The target was bacterial thioredoxin: MTTATLLPPPVSVTNDSFATDVLAASERQPVLIDFWASWCGPCKAIAPLVEQIAHERAGRAIVAKIDVDAHPEPAARYGIRSIPTLLIFRDRQVVATMVGVRSKAEILARLDAVLATPRASVSA

The starting binder was a nanobody, numbered sequentially along its chain: QVQLVESGGGLVQPGGSLRLSCVASGFTFSPETRVHMGWFRQAPGKEREGLSRIDSGPSGTTSYSDSVKGRFTISRDNAKNTVYLQMNSLKPEDTAVYYCARREKDPDYYSYSLYWGQGTQVTVSS

Predicted starting complex, target first:
Amino acid sequence: MTTATLLPPPVSVTNDSFATDVLAASERQPVLIDFWASWCGPCKAIAPLVEQIAHERAGRAIVAKIDVDAHPEPAARYGIRSIPTLLIFRDRQVVATMVGVRSKAEILARLDAVLATPRASVSA
Amino acid sequence: QVQLVESGGGLVQPGGSLRLSCVASGFTFSPETRVHMGWFRQAPGKEREGLSRIDSGPSGTTSYSDSVKGRFTISRDNAKNTVYLQMNSLKPEDTAVYYCARREKDPDYYSYSLYWGQGTQVTVSS
């Protein structure tokens, strides 16, 4: 496996890009976003799982990440009080919240449940 | 109701020094609780930048960003729930709002709590 064949990484989100890369994007595909920071050991523990999920669900879900130290505004907006926290967005709304370290299987179970739910059945 | 209160900011000439304090309240340390405290800053139009951190353990492991290493020193007083940032050889580029952050590890290595202070202004002006 070389860098030329590496899977696309999670989208790095900023204060300014959150509206486009997460909210607007969630109108087309669910967005799984990882709220993390560099001096957070538990955040580093799930980072490779998030990268694997980005590959395994490419084309069906968008995977994103945001450094809450560099870009604190979305974490404040959504009341993120612990890291790591994973949110799943669909149609601009939070549809799942996972606080703390989670297994890859648990993260996929939540994401796949969102993918299995028809969009017409989700109330606004 | 955890609160972090920074103090010690102000106006200083280039080459000067300031000492910032961050007092945590509304929380009592336990012997099993591990706390990481640190200092960040944000200049107008820039991203928030991590500067230094210190662990609450007996050895008090510290780290520094390259931009402040050798000029800034983090220290702590666990009995007072207080962390300090001694800033020497200040430059105009150090002008920013300085924030204290506190991360307390969950006992199960489940998550870190995310608390910020309100910030204190430091202005370095010739």
């Amino acid at each position: 496996m070389t860098t030329a064949t590496l899977l696309p990484p999670p989208v790095s989100v900023t204060n300014d890009s959150f509206a486009t890369d997460v909210l607007a994007a969630s109108e087309r595909q669910p967005v799984l976003i990882d709220f993390w920071a560099s001096w957070c050991g538990p955040c580093k523990a799930i980072a490779p799982l998030v990268e694997q999920i980005a590959h395994e669900r490419a084309g069906r879900a968008i995977v994103a990440k945001i450094d809450v130290d560099a870009h604190p505004e979305p974490a404040a907006r959504y009341g993120i009080r612990s890291i790591p926290t994973l949110l799943i967005f669909r149609d601009r709304q939070v549809v799942a919240t996972m606080v703390g370290v989670r297994s890859k299987a648990e993260i996929l179970a939540r994401l796949d449940a969102v993918l299995a739910t028809p969009r017409a059945s989700v109330s606004a | 109701q955890v609160q972090l209160v920074e103090s010690g900011g102000g106006l200083v000439q280039p080459g000067g020094s300031l000492r910032l304090s961050c007092v945590a309240s509304g929380f009592t340390f336990s012997p099993e609780t591990r706390v990481h405290m640190g200092w960040f800053r944000q200049a107008p139009g820039k991203e928030r930048e991590g500067l230094s951190r210190i662990d609450s353990g007996p050895s008090g492991t510290t780290s520094y960003s390259d931009s402040v290493k050798g000029r800034f020193t983090i220290s702590r007083d666990n009995a007072k729930n207080t962390v300090y940032l001694q800033m020497n050889s200040l430059k105009p580029e150090d002008t920013a709002v300085y924030y204290c952050a506190r991360r307390e590890k969950d006992p199960d290595y489940y998550s870190y709590s995310l608390y910020w202070g309100q910030g204190t202004q430091v202005t370095v002006s010739s």

All structures and outcomes described here came from a structure prediction model, and none was tested experimentally.

## Variant 1: positions 109 and 114

Mutating tyrosine 109 to tryptophan and leucine 114 to valine, both in the binder's CDR3 loop, was disfavored by the calculation. In the starting design, Tyr109 only grazed target Val101, whereas Leu114 packed against target Val68 and Ile83 and shared a backbone hydrogen bond with Arg81. The variant could not be placed with confidence. Valine's shorter reach may have left that hydrophobic patch uncovered, although the larger tryptophan could also have contributed. The starting design remained the template for further mutation.

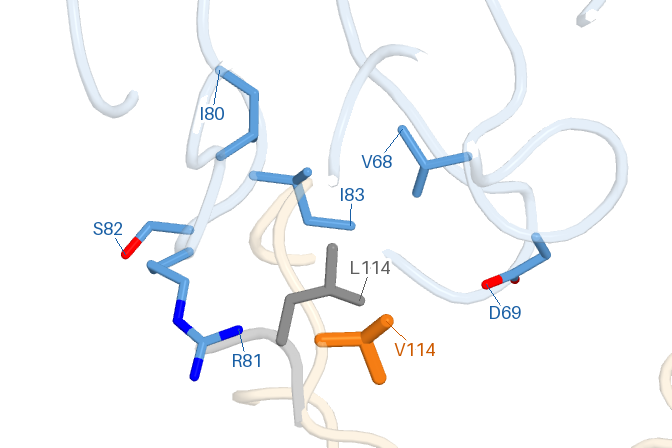
Leucine 114 to valine, overlaid on the template's pose near target Val68, Arg81 and Ile83, with the old side chain gray, the new one orange and target residues blue. Each close-up shows one of several predicted models, with close polar atoms joined by dashes; the text goes by what most predictions agree on, which may be fewer bonds.

## Variant 2: positions 112 and 115

Tyrosine 112 to aspartate and tyrosine 115 to proline, also in CDR3, were together strongly disfavored. Tyr112 had rested on target Pro42 while its backbone bonded to that of Ile83; Tyr115 had no lasting contact. No reliable pose emerged. Aspartate offers little nonpolar surface to a proline ring, and the new Pro115 may have distorted the adjoining binder backbone.

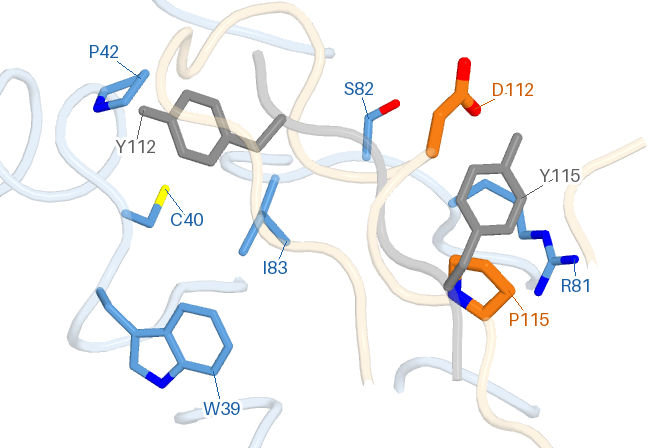
Tyrosine 112 to aspartate and tyrosine 115 to proline, overlaid on the template's pose near target Trp39, Pro42 and Ile83.

## Variant 3: positions 111 and 112

When serine 111 to asparagine was paired with tyrosine 112 to arginine, the calculation disfavored the result. Ser111 had lightly touched target Ser82, Ile83, Pro84 and Gly100. The new binding mode was uncertain, but asparagine may have crowded this spot, and a flexible, charged arginine may have been a poor substitute for the ring against target Pro42.

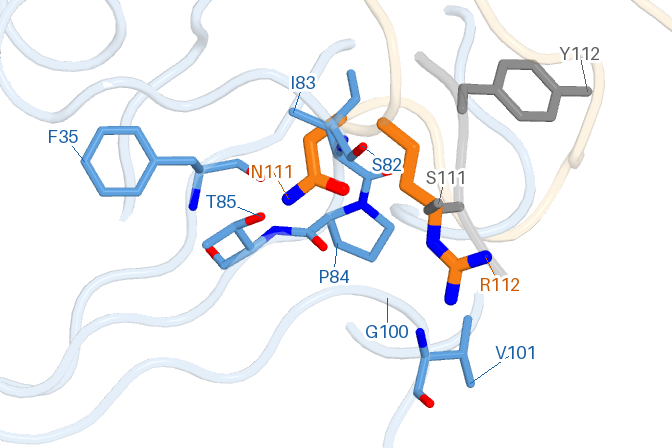
Serine 111 to asparagine and tyrosine 112 to arginine, superimposed on the template's pose beside target Ser82, Ile83 and Pro84.

## Variant 4: positions 103 and 110

The CDR3 mutations arginine 103 to phenylalanine and tyrosine 110 to asparagine were favored by the calculation. Phe103 gave up arginine's salt bridge to target Asp69 but still packed against Trp39, whose indole plausibly suited an aromatic partner. Asn110 lay against target Pro42 and Val101, where Tyr110 had made a backbone hydrogen bond to Val101.

The framework contacts shifted too. Binder Phe40 exchanged target Trp39 for Pro72, binder Glu47 packed against target Glu73 instead of His71, binder Arg48 gained a backbone hydrogen bond to target Asn15, and binder Trp116 left target Asp69. Neither mutation could be credited alone, and both entered the template.

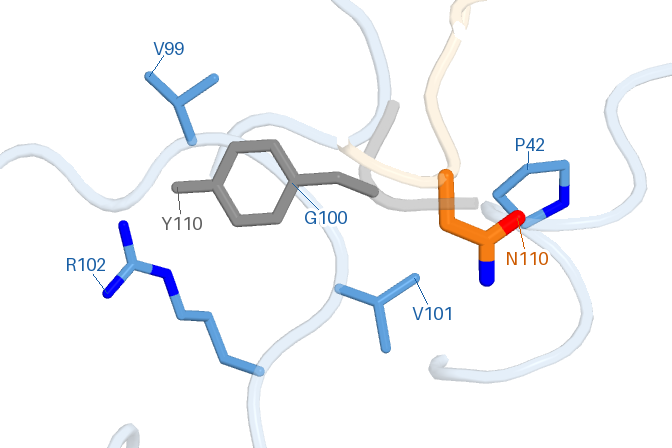
Tyrosine 110 to asparagine beside target Pro42, Gly100 and Val101.

## Variant 5: positions 110 and 114

Reverting asparagine 110 to tyrosine while changing leucine 114 to threonine was heavily disfavored. In the template, Asn110 touched target Pro42 and Val101, and Leu114 lay along target Arg81, Ser82 and Ile83. No dependable complex was obtained. Threonine, short, polar and branched close to the backbone, may have failed to reproduce leucine's packing, and the reversion may have added to the cost.

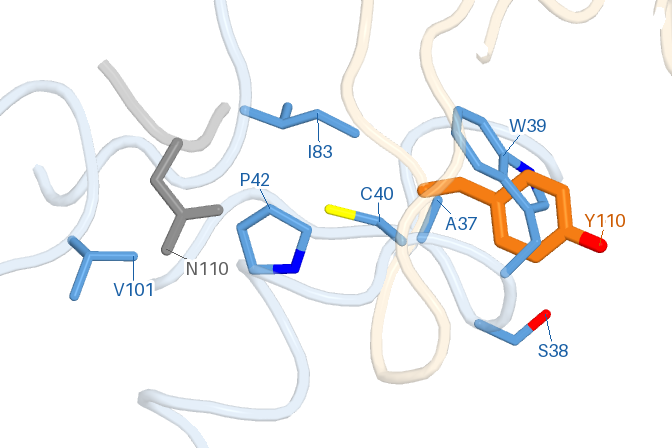
Asparagine 110 to tyrosine, overlaid on the template's pose near target Trp39, Pro42 and Val101.

## Variant 6: positions 105 and 110

A variant carrying lysine 105 to isoleucine and asparagine 110 to alanine was strongly disfavored by the calculation. Both original CDR3 residues had leaned on target Pro42, with Asn110 also reaching target Val101. The variant's placement was unresolved, so it could only be inferred that a branched side chain and a very small one fitted less well around the proline.

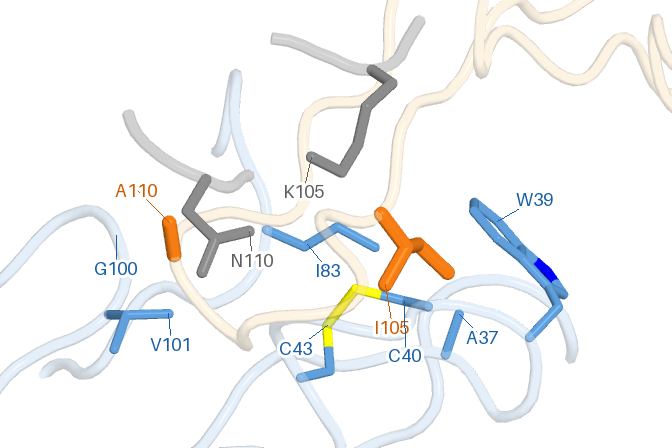
Lysine 105 to isoleucine and asparagine 110 to alanine, laid over the template's pose near target Trp39, Cys40 and Val101.

## Variant 7: positions 112 and 114

Tyrosine 112 to phenylalanine was combined with leucine 114 to aspartate, and the calculation disfavored the pair by a wide margin. Tyr112 had covered target Trp39, Cys40, Pro42 and Ile83, and the two binder residues had made backbone hydrogen bonds along target Arg81 to Ile83. No trustworthy pose remained. Phenylalanine removes only a hydroxyl, so placing a charge beside target Ile83 seemed the likelier cause, though this was not isolated.

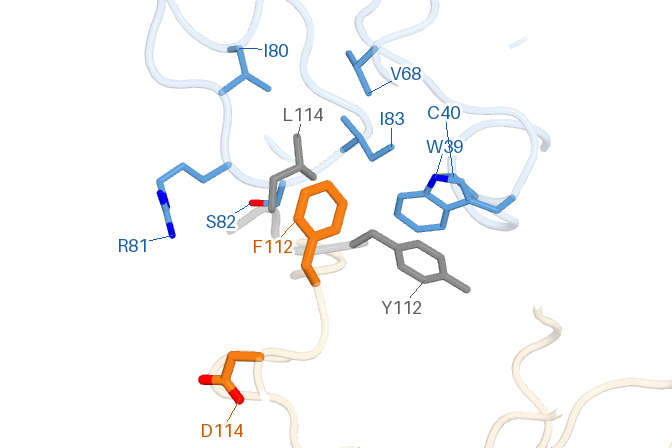
Tyrosine 112 to phenylalanine and leucine 114 to aspartate with target Trp39, Arg81 and Ile83.

## Variant 8: positions 36, 110 and 111

Histidine 36 to tyrosine in CDR1, together with asparagine 110 to isoleucine and serine 111 to aspartate, was sharply disfavored. His36 had packed against target Trp39, Asn110 against target Pro42 and Val101, and Ser111 had hydrogen-bonded to target Ser82. The model gave no firm arrangement for the variant. Extra bulk beside the tryptophan, branching at 110 or a partly buried charge at 111 could each have been responsible.

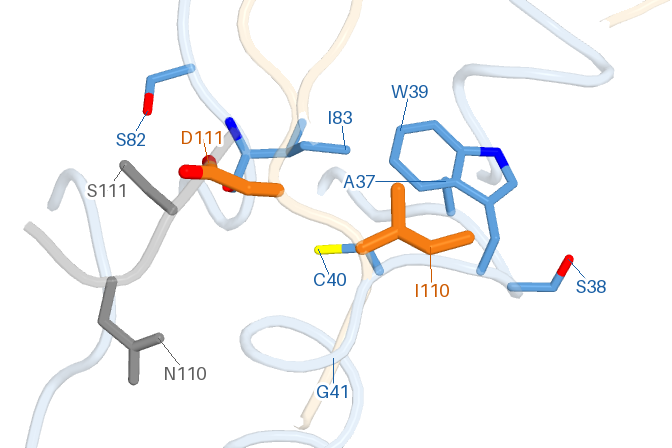
Asparagine 110 to isoleucine and serine 111 to aspartate, overlaid on the template's pose near target Trp39, Ser82 and Ile83.

## Variant 9: positions 105 and 109

Changing lysine 105 to tyrosine and tyrosine 109 to threonine gave a variant that the calculation favored. Tyr105 kept lysine's contact with target Pro42, and Thr109 made no persistent contact where tyrosine had brushed target Gly100 and Val101. Aromatic rings often pack well against proline, but the contacts themselves did not explain the gain. This variant became the template.

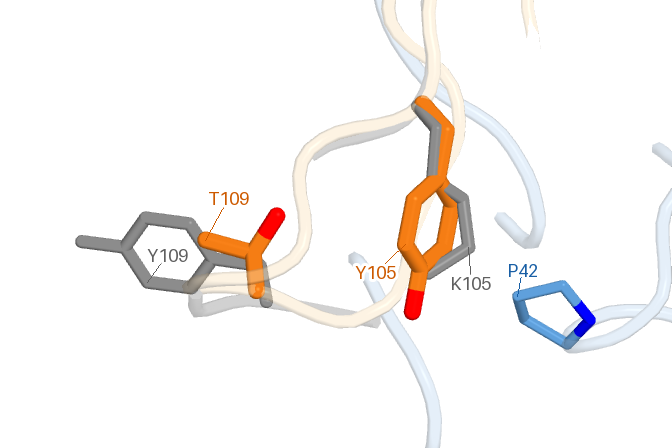
Lysine 105 to tyrosine and tyrosine 109 to threonine with target Pro42.

## Variant 10: positions 36 and 110

Histidine 36 to methionine with asparagine 110 to aspartate was disfavored. Met36 still met target Trp39, and Asp110 still met target Pro42 and Val101, but binder Glu47 lost its packing against target Asn15 and its salt bridge to Arg77. Those losses may have mattered, as may the cost of holding a charged aspartate against nonpolar side chains.

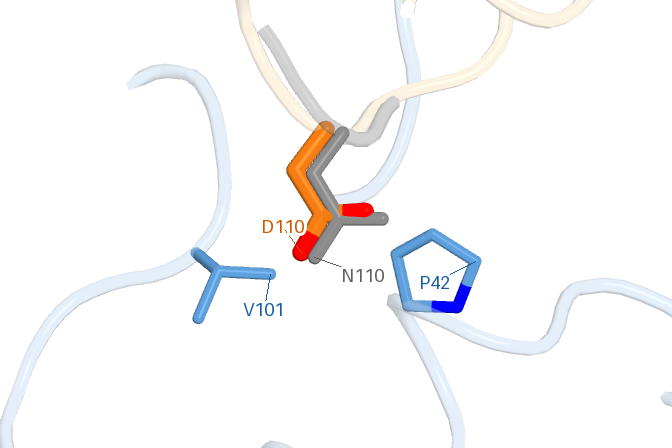
Asparagine 110 to aspartate beside target Pro42 and Val101.

## Variant 11: positions 36, 111 and 112

The combination of histidine 36 to valine, serine 111 to arginine and tyrosine 112 to arginine was strongly disfavored. His36 and Tyr112 had both contacted target Trp39, Tyr112 had also covered target Cys40 and Pro42, and Ser111 had skimmed target Pro42 and Ser82 to Pro84. The binder could no longer be positioned reliably. Adjacent long, positive side chains probably suited this largely nonpolar surface poorly.

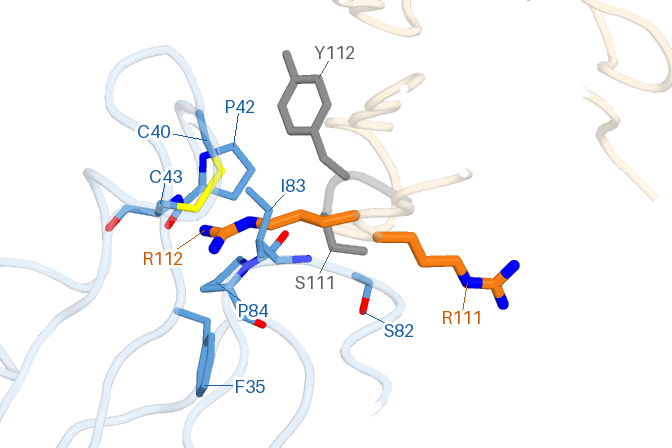
Serine 111 to arginine and tyrosine 112 to arginine, superimposed on the template's pose near target Cys40, Pro42 and Ile83.

## Variant 12: positions 53 and 114

Arginine 53 to tyrosine in CDR2 accompanied leucine 114 to valine, a pairing the calculation heavily disfavored. Arg53 had packed against target Trp39 and formed a salt bridge with Asp69, which tyrosine cannot do. Leu114 had run along target Arg81 to Ile83. As with every other variant that replaced this leucine, no convincing pose was found, although either mutation could have contributed.

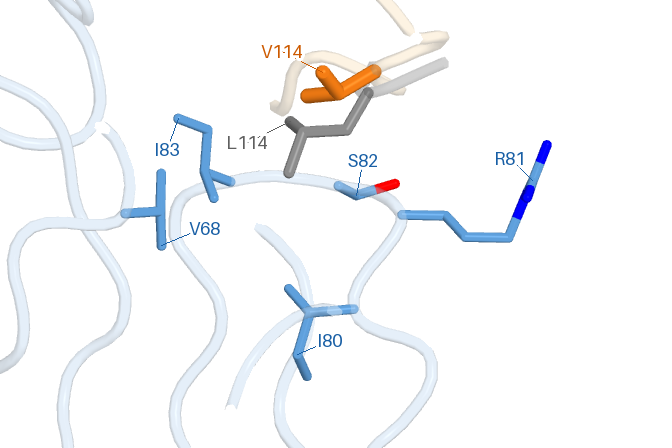
Leucine 114 to valine with target Val68, Arg81, Ser82 and Ile83.

## Variant 13: positions 36 and 113

Histidine 36 to valine and serine 113 to asparagine were together neither favored nor disfavored, and the template was retained. Val36 preserved the packing against target Trp39, while Asn113 in CDR3, like serine, only grazed target Arg81 and Ser82. This apparent tolerance of valine pointed to the arginines as the main liability in variant 11.

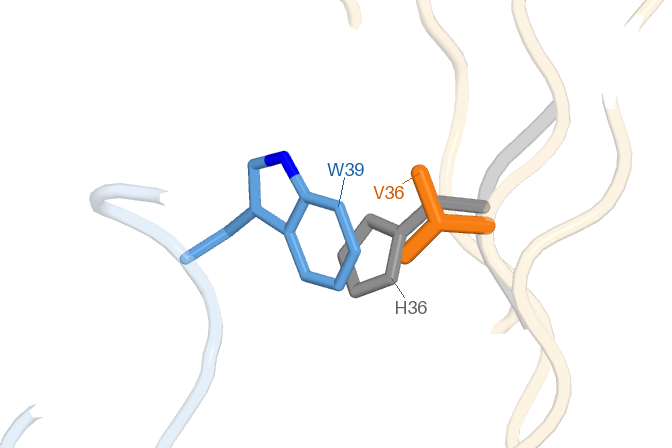
Histidine 36 to valine against target Trp39.

## Variant 14: positions 103 and 110

With phenylalanine 103 to tyrosine and asparagine 110 to tyrosine, the design was disfavored by the calculation. Tyr103 stayed against target Trp39, but Tyr110 touched target Val101 without asparagine's contact to Pro42. Binder Leu114 gained packing against target Ile80, while binder Glu47 lost its salt bridge to target Arg77. The result was consistent with a better fit for asparagine at 110, although the added hydroxyl at 103 could not be excluded as a cause.

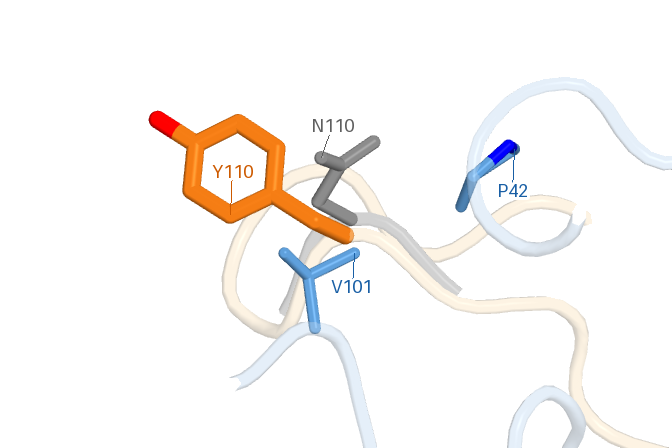
Asparagine 110 to tyrosine beside target Pro42 and Val101.

## Variant 15: positions 36, 109 and 113

Histidine 36 to leucine, threonine 109 to tyrosine and serine 113 to tyrosine were introduced together, and the calculation favored them. Leu36 maintained the contact with target Trp39 through a wholly nonpolar side chain. Unlike threonine, the restored Tyr109 packed against target Val99 and formed a backbone hydrogen bond with Val101. Tyr113 rested on target Ser82, which serine had only brushed.

In the framework, Glu47 moved from target Asn15 and Glu73 to pack and hydrogen-bond with His71, Arg48 bonded to the backbone of target Asp69, and Phe40 left target Pro72. Broader CDR3 coverage plausibly helped, and all three mutations passed into the template.

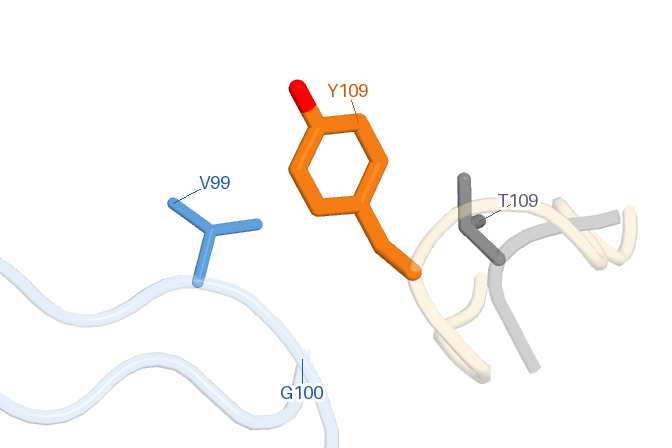
Threonine 109 to tyrosine beside target Val99 and Gly100.

## Variant 16: positions 53, 103 and 110

Mutating arginine 53 to valine, phenylalanine 103 to tyrosine and asparagine 110 to methionine was sharply disfavored. Arg53 and Phe103 had both lain against target Trp39, and Asn110 against target Pro42 and Val101. The predicted complex was too uncertain to interpret. Valine may have been too short to reach the tryptophan, compounding changes at the positions already altered in variant 14.

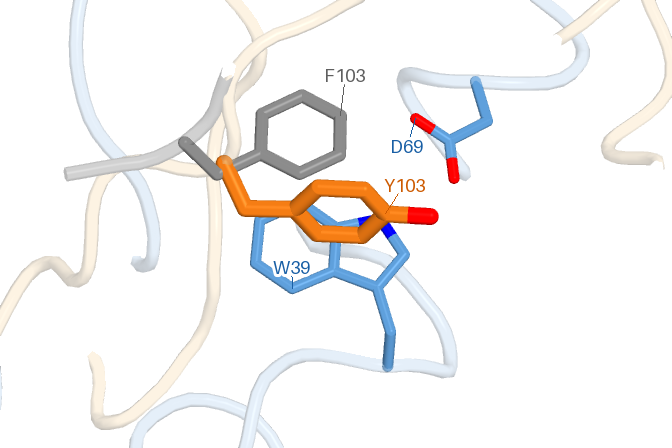
Phenylalanine 103 to tyrosine, overlaid on the template's pose near target Trp39 and Asp69.

## Variant 17: positions 105 and 111

Tyrosine 105 to valine with serine 111 to tryptophan was strongly disfavored by the calculation. In this template Tyr105 only skimmed target Pro42, while Ser111 sat in light contact with target Pro42, Ser82, Ile83, Pro84 and Gly100. No secure pose was predicted. Serine's faint contacts may have reflected a confined space with no room for an indole ring.

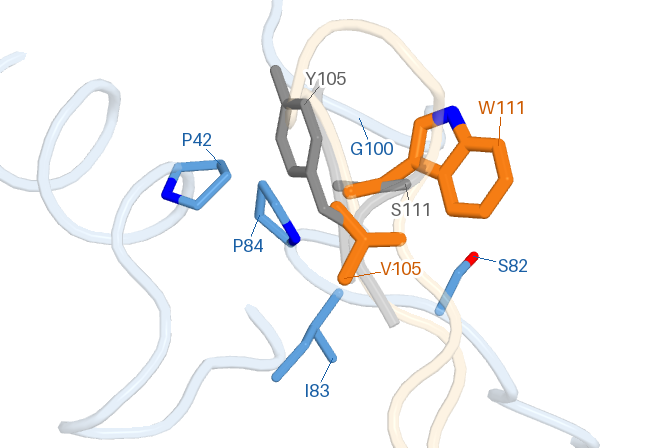
Tyrosine 105 to valine and serine 111 to tryptophan, laid over the template's pose near target Pro42, Ile83 and Pro84.

## The resulting design

Variant 15 was the best overall and was strongly favored over the starting design, from which it differed by Leu36, Phe103, Tyr105, Asn110 and Tyr113.

Its sequence was: QVQLVESGGGLVQPGGSLRLSCVASGFTFSPETRVLMGWFRQAPGKEREGLSRIDSGPSGTTSYSDSVKGRFTISRDNAKNTVYLQMNSLKPEDTAVYYCARFEYDPDYNSYYLYWGQGTQVTVSS

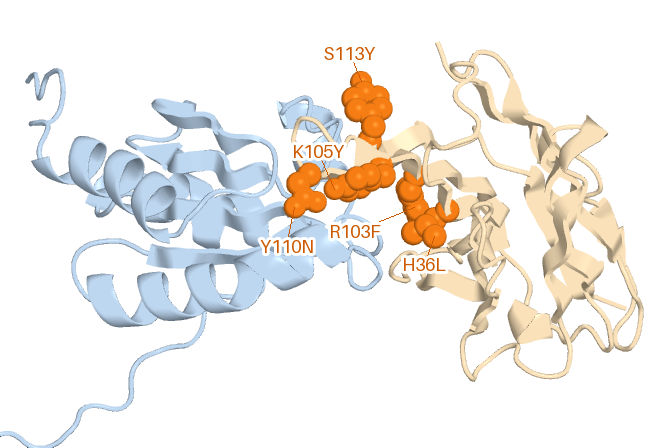
The whole final complex, with thioredoxin pale blue, the nanobody pale orange and side chains that differ from the start as orange spheres.

The predictions favored a binder that surrounded target Trp39 and paired its CDR3 backbone with exposed target loops. Around the tryptophan, the preferred binder had a medium-sized nonpolar residue at 36, a long arginine at 53 and a phenyl ring at 103. Binder Tyr112 supplied a ring against target Trp39 and Pro42, and binder Leu114 a hydrophobic side chain against target Trp39 and Ile83, while their backbones bonded to target Ile83 and Arg81, respectively. Alongside these, the favored design had a small serine at 111, a compact, neutral asparagine at 110, and tyrosines at 109 and 113 against target Val99 and Ser82. Framework Phe40, Glu47 and Arg48 extended the interface to target Asp69, His71 and Pro72.

The predictions disfavored variants that put charge at binder positions 110 to 112, enlarged Ser111, shortened Leu114, or replaced Arg53 or Asn110. Because every variant carried several mutations, these preferences were inferences from combinations and were best supported where the pattern recurred, as at positions 110, 111, 112 and 114.